Substitutions in a minibinder directed at a Rhodanobacter Tlde1 domain-containing protein

The binder covered a patch of loops on a Tlde1 domain-containing protein from Rhodanobacter, where aromatic and aliphatic side chains lay among polar and basic ones. All structures and outcomes here reflect computational predictions of the interface, not laboratory measurements.

Target sequence: MSWTYHQATGELDHNGKKVATGYAGKRPWQNHPQFQSLPKKGPLPQGKYTIGPPFHDKHTGIYSLRLTPDMHNQMFGRSLFLIHGANSKHPDDSSDGCIVVAPWVRHAIVASGDRVLEVVP

Starting 70-residue minibinder: DREFSDEQLIYVAIAFLSSGGSRGAEDILRQIDRRVAKYARSGSEAYRDFKVLQRVFREYVRRLRAAAAQ

The target patch comprised Arg27, Pro28, Trp29, His32, Gln34, Phe35, Ser37, Leu38, Pro39 and Lys41; other residues below are the binder's unless specified. Binder helix 1 supplied positions 10 to 18, and helix 3 positions 45 to 56. Each mutant was built from and compared with the template, the best design up to that point.

Mutant 1 carried Leu17→Ile, at a residue resting against target Phe35. It ranked higher and became the template. Ile17 only grazed Gln34 and Phe35, so the contacts did not explain the gain.

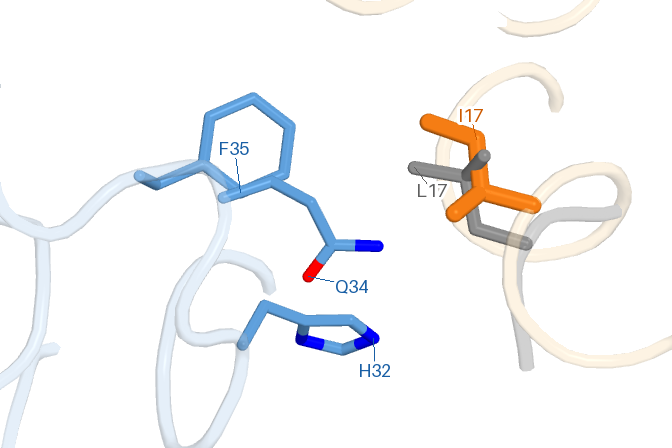
Leu17→Ile, with the old side chain in gray, the new one in orange, and target His32, Gln34 and Phe35 in blue. Throughout, dashed lines are the polar contacts of just the one model drawn; the text counts only contacts that most of the models share.

Mutant 2 combined Asp49→Glu and Leu53→Arg. Both original residues touched target Trp29; Asp49 also formed a salt bridge with Lys41, and Leu53 met Phe35. The predicted loss was large, and the binder could not be placed reliably. Burying arginine's charge against the aromatic rings may have been costly, though the longer acid could also have contributed.

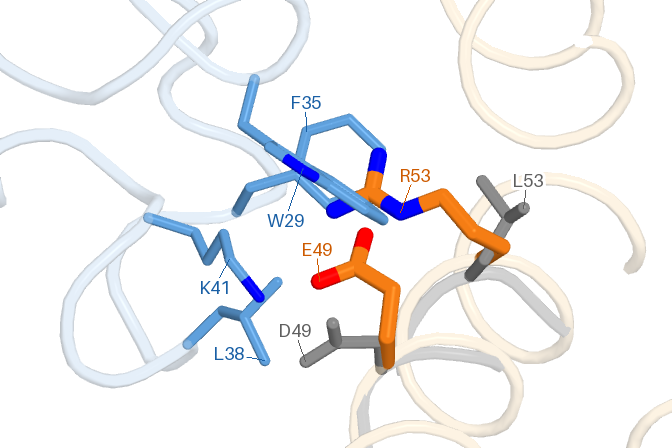
Asp49→Glu and Leu53→Arg, overlaid on the template's pose, with target Trp29, Phe35 and Lys41.

In mutant 3, Arg48→Thr replaced a residue lying against target Leu38 and Pro39, near the like charge of Lys41, while Lys51→Ala changed one with no persistent contact. The ranking was essentially unchanged, and the template was kept. Thr48 made only glancing contact, and binder Glu45 lost a salt bridge to Lys41. Reduced repulsion may have offset these losses.

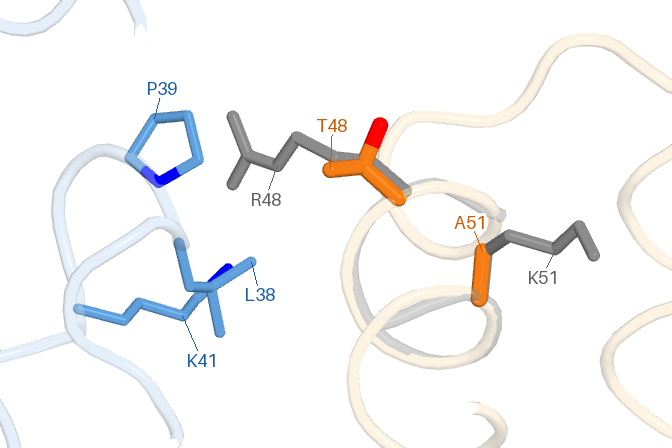
Arg48→Thr and Lys51→Ala, with target Leu38, Pro39 and Lys41.

Mutant 4 paired Ser18→Asp with Val52→His. The serine had hydrogen-bonded to target His32, and the valine had touched Phe35 and Leu38. The result was a predicted gain, and both substitutions were carried forward. Asp18 kept the hydrogen bond and added packing against His32, while His52 lay against Ser37 and Leu38. Either could have improved the fit to the patch's polar residues.

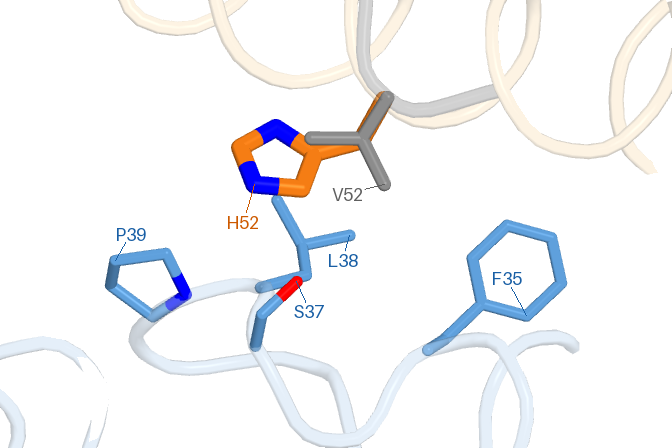
Val52→His, with target Phe35, Ser37, Leu38 and Pro39.

Mutant 5 introduced Ile10→Tyr and Ile14→Phe. Both isoleucines contacted target Pro28 and Trp29, and Ile14 also reached His32 and Phe35. It ranked far lower, with no dependable binding orientation. The rings were possibly too bulky for this closely packed region.

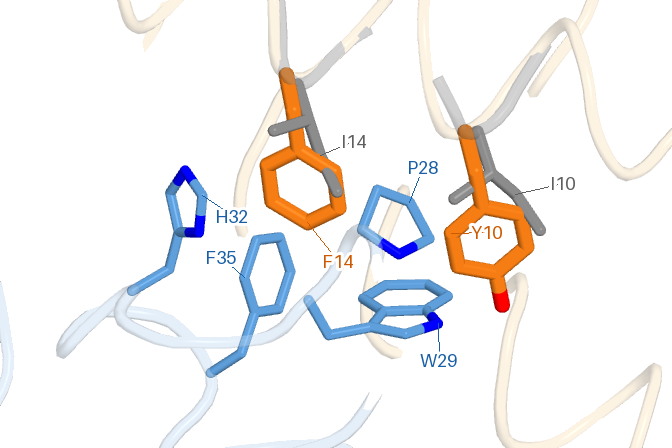
Ile10→Tyr and Ile14→Phe, overlaid on the template's pose, with target Pro28, Trp29, His32 and Phe35.

Mutant 6 joined Ile14→Phe to Asp18→His, changing two neighbors of target His32, one of them its hydrogen-bond partner. It was expected to be a much weaker binder, and its placement was uncertain. The shared Phe14 suggested crowding again, although an effect of His18 could not be excluded.

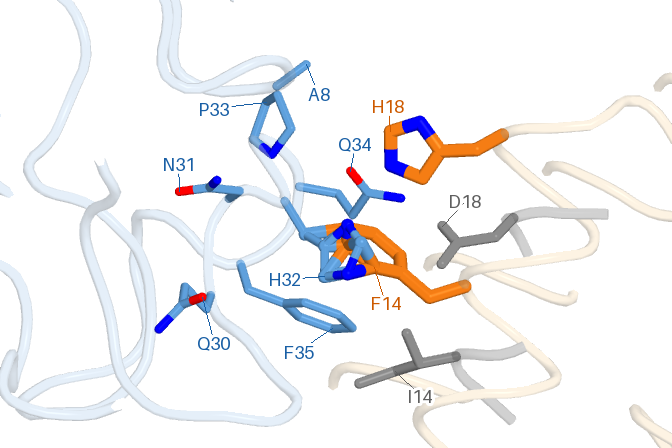
Ile14→Phe and Asp18→His, with target residues including His32, Gln34 and Phe35.

Mutant 7 comprised Asp18→Ser, Arg48→Gly and Arg55→Lys. The original residues had hydrogen-bonded to target His32, the Pro39 backbone and Ser37, respectively. A large predicted loss followed, leaving no well-defined complex. Disturbing several polar contacts while placing flexible glycine in a helix was a plausible cause.

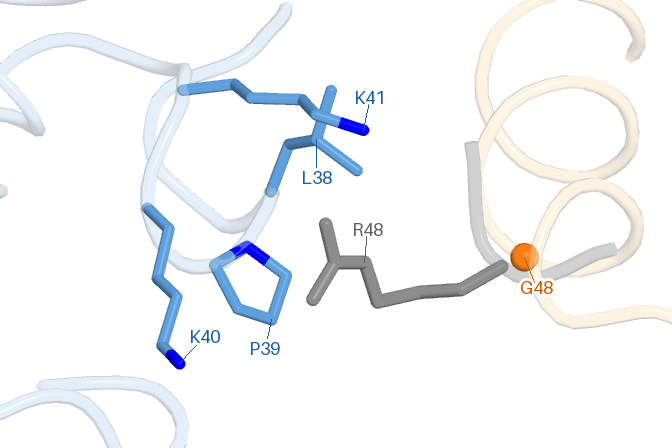
Arg48→Gly, with target Leu38, Pro39, Lys40 and Lys41.

Mutant 8 contained Glu45→Val, Arg48→Gly and Asp49→Ile, replacing both acids paired with target Lys41 and the arginine covering Leu38 and Pro39. It ranked lower. Val45 made no lasting contact, Gly48 scarcely reached Leu38, and Ile49 lay against Trp29 and Lys41. Nonpolar contact apparently could not make up for the missing salt bridges and arginine.

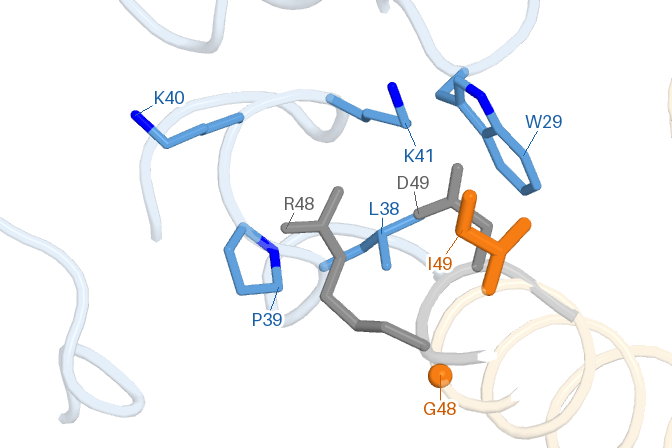
Asp49→Ile and Arg48→Gly, with target Trp29, Leu38, Pro39 and Lys41.

In mutant 9, Glu45→Met and Asp49→Glu altered the same partners of Lys41, and Arg55→Lys altered a hydrogen-bond donor to target Ser37. The predicted loss was large. Glu49 kept its salt bridge, but Met45 offered only packing against Leu38, Pro39 and Lys41. Lys55 disengaged, and binder Arg48 left Leu38. The lost polar bonds may have mattered most, though no substitution was isolated.

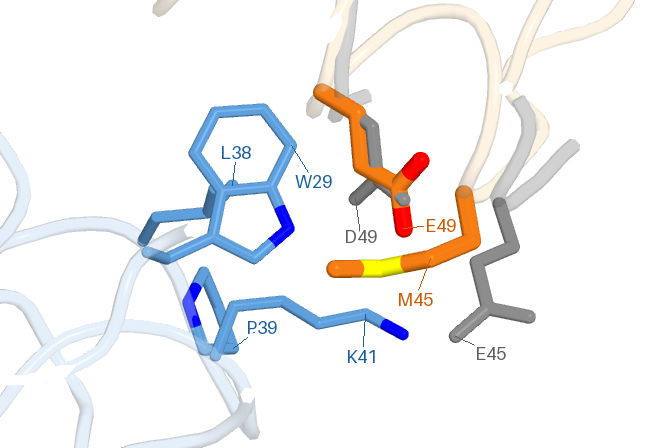
Asp49→Glu and Glu45→Met, with target Trp29, Leu38, Pro39 and Lys41.

Mutant 10 carried Ile14→Tyr, at the contact with target Pro28, Trp29, His32 and Phe35, and Arg48→Met, at the contact with Leu38 and Pro39. It ranked far lower and yielded no trustworthy arrangement. This again suggested too little room for a ring at position 14, with the role of Met48 unresolved.

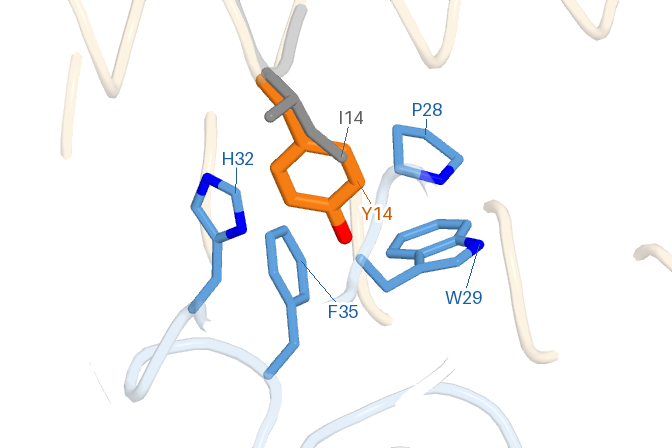
Ile14→Tyr, overlaid on the template's pose, with target Pro28, Trp29, His32 and Phe35.

Mutant 11 combined Ile10→Trp and Leu53→Gln, at residues that shared target Trp29 and touched Pro28 and Phe35, respectively. Weaker binding was expected. Trp10 left Pro28 and met Trp29, Phe35 and Leu38, while Gln53 made no sustained contact. Binder His52 gained contacts with Gln34 and Phe35, but Arg48 lost Leu38 and Asp49 lost Trp29. The rearrangement seemingly compensated poorly for the original aliphatic packing.

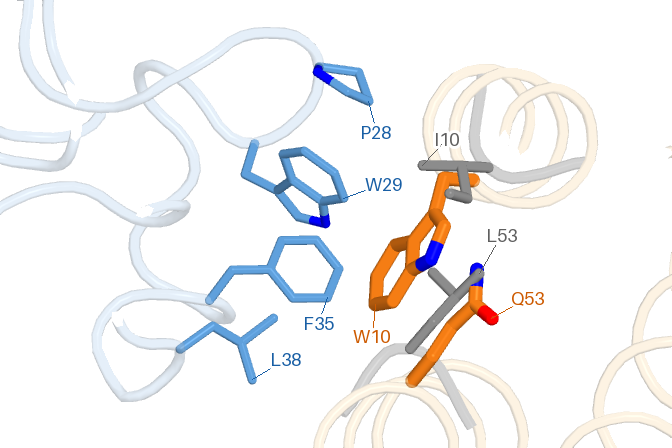
Ile10→Trp and Leu53→Gln, with target Pro28, Trp29, Phe35 and Leu38.

Mutant 12 made the single substitution Asp49→Gln, at the acid touching target Trp29 and paired with Lys41. It ranked far lower. Gln49 still touched Trp29, but a neutral hydrogen bond replaced the salt bridge. This pointed to the importance of negative charge, and possibly of aspartate's shorter reach, since both Glu49 mutants had also ranked far lower.

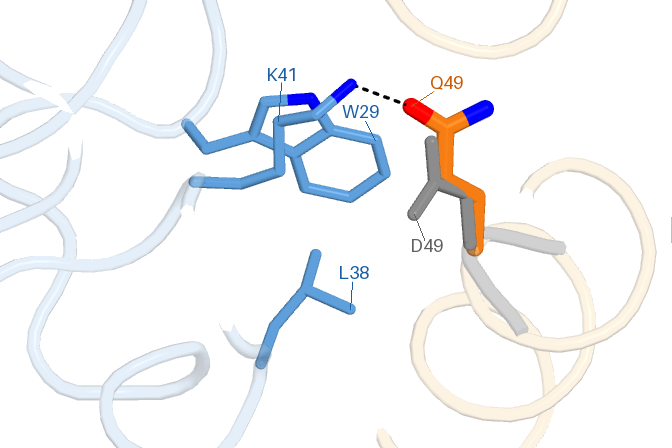
Asp49→Gln, with target Trp29, Leu38 and Lys41.

Mutant 13 brought together Tyr11→Glu, Arg48→Trp and Val56→Tyr. Tyr11 had rested on target Pro28, Arg48 on Leu38 and Pro39, and Val56 on Gln34 and Phe35. It was expected to bind much more weakly, and no reliable contacts could be assigned. Two bulky rings, or a charge beside the nonpolar proline, may have disrupted the fit.

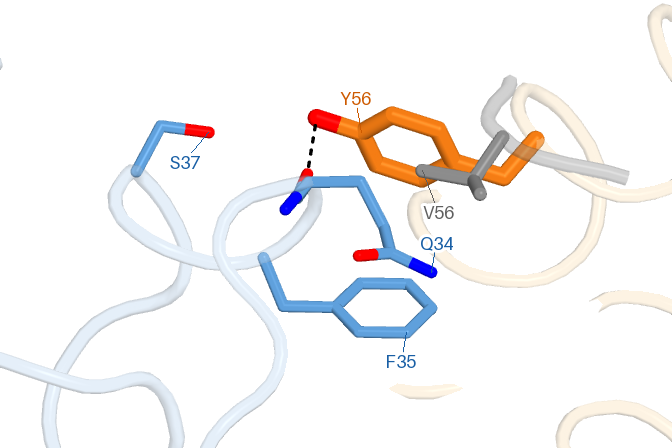
Val56→Tyr, with target Gln34, Phe35 and Ser37.

Mutant 14 carried Ala46→Glu and Lys51→Val, at helix 3 positions without persistent target contacts. It ranked higher and became the template. Neither new residue engaged the target, so contacts offered no explanation. A more negative helix may have suited the region around Lys41.

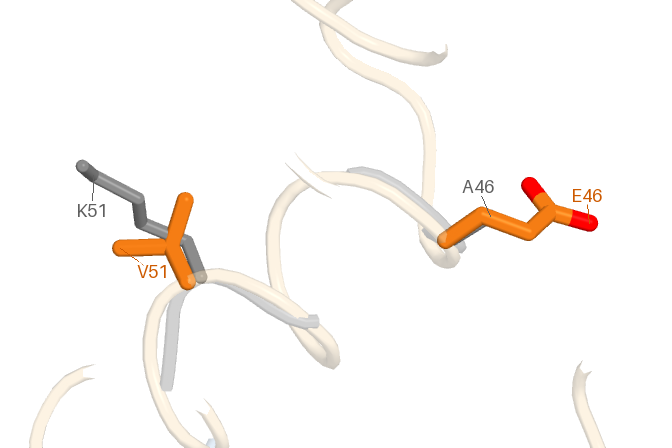
Ala46→Glu and Lys51→Val, with no target residue near enough to be drawn.

In mutant 15, Ile10→Glu and Ile14→Trp replaced the isoleucines over target Pro28 and Trp29. The outcome was a large predicted loss, with the binding geometry unresolved. A charge on this nonpolar surface and another ring at position 14 were both likely liabilities.

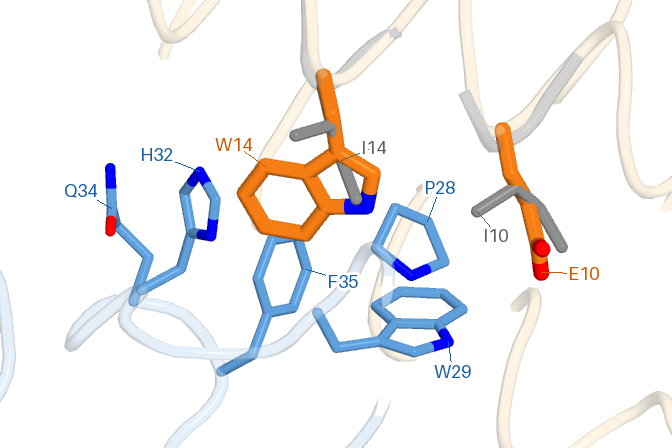
Ile10→Glu and Ile14→Trp, overlaid on the template's pose, with target Pro28, Trp29, His32 and Phe35.

Mutant 16 carried only Tyr11→Val, at a contact with target Pro28. It ranked about level with the template and was not adopted. Val11 still met Pro28, although binder His52 lost a hydrogen bond to the Ser37 backbone. A small nonpolar side chain appeared sufficient here.

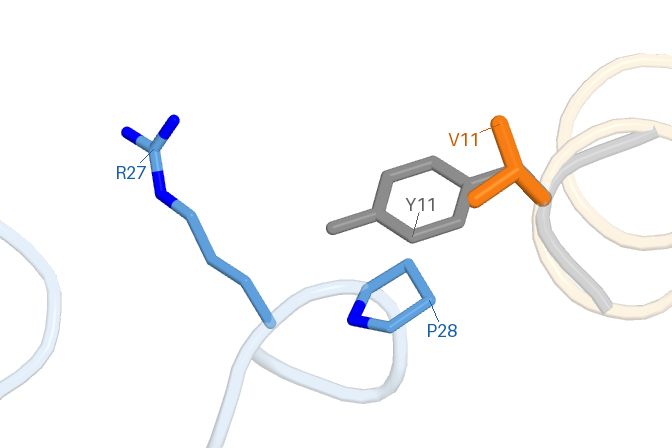
Tyr11→Val, with target Arg27 and Pro28.

Mutant 17 combined Ser5→Asp and Ser22→Ala, at loop residues lacking regular target contact, with Arg48→Thr, at the contact with Leu38 and Pro39. It gave a predicted gain, and all three were retained. Thr48 only brushed those residues, the loop positions stayed unengaged, and binder Asp49 gained packing against Lys41. Less positive charge near that lysine may have helped, but Thr48 had brought no gain alongside Ala51 and could not be credited alone.

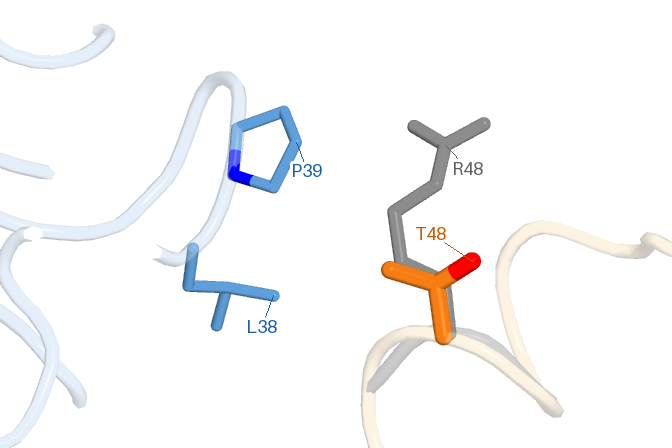
Arg48→Thr, with target Leu38 and Pro39.

Mutant 17 was the best design overall, ranking far above the start with a confidently predicted interface. It contained Ser5→Asp, Leu17→Ile, Ser18→Asp, Ser22→Ala, Ala46→Glu, Arg48→Thr, Lys51→Val and Val52→His.

Final sequence: DREFDDEQLIYVAIAFIDSGGARGAEDILRQIDRRVAKYARSGSEEYTDFVHLQRVFREYVRRLRAAAAQ

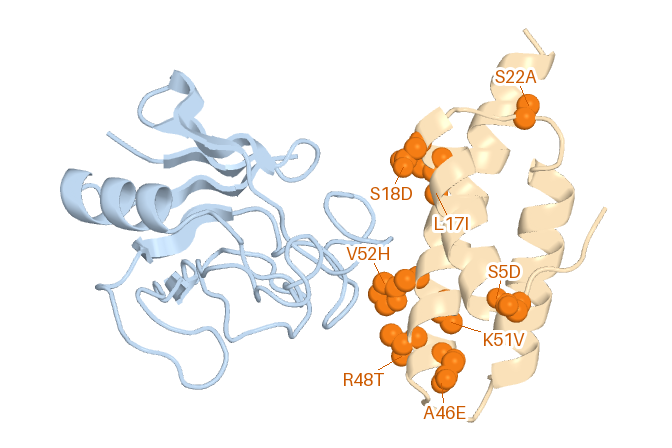
The final complex, with the target in pale blue, the binder in pale orange, and side chains differing from the start as orange spheres.

Overall, the predictions favored aliphatic side chains at binder positions 10, 14, 53 and 56, covering target Pro28, Trp29 and Phe35, with either tyrosine or valine at 11. They also favored acids facing target Lys41, most clearly Asp49, accompanied by Glu45. Around this center, the preferred design hydrogen-bonded through Asp18 to target His32, through His52 to Ser37, and through Arg55 to Ser37 and the Gln34 backbone; Arg48 was dispensable. The predictions argued against neutralizing position 49 and, on evidence from combined substitutions only, against aromatic rings at 10 or 14, polar or charged residues at 10 or 53, glycine at 48 and lysine at 55.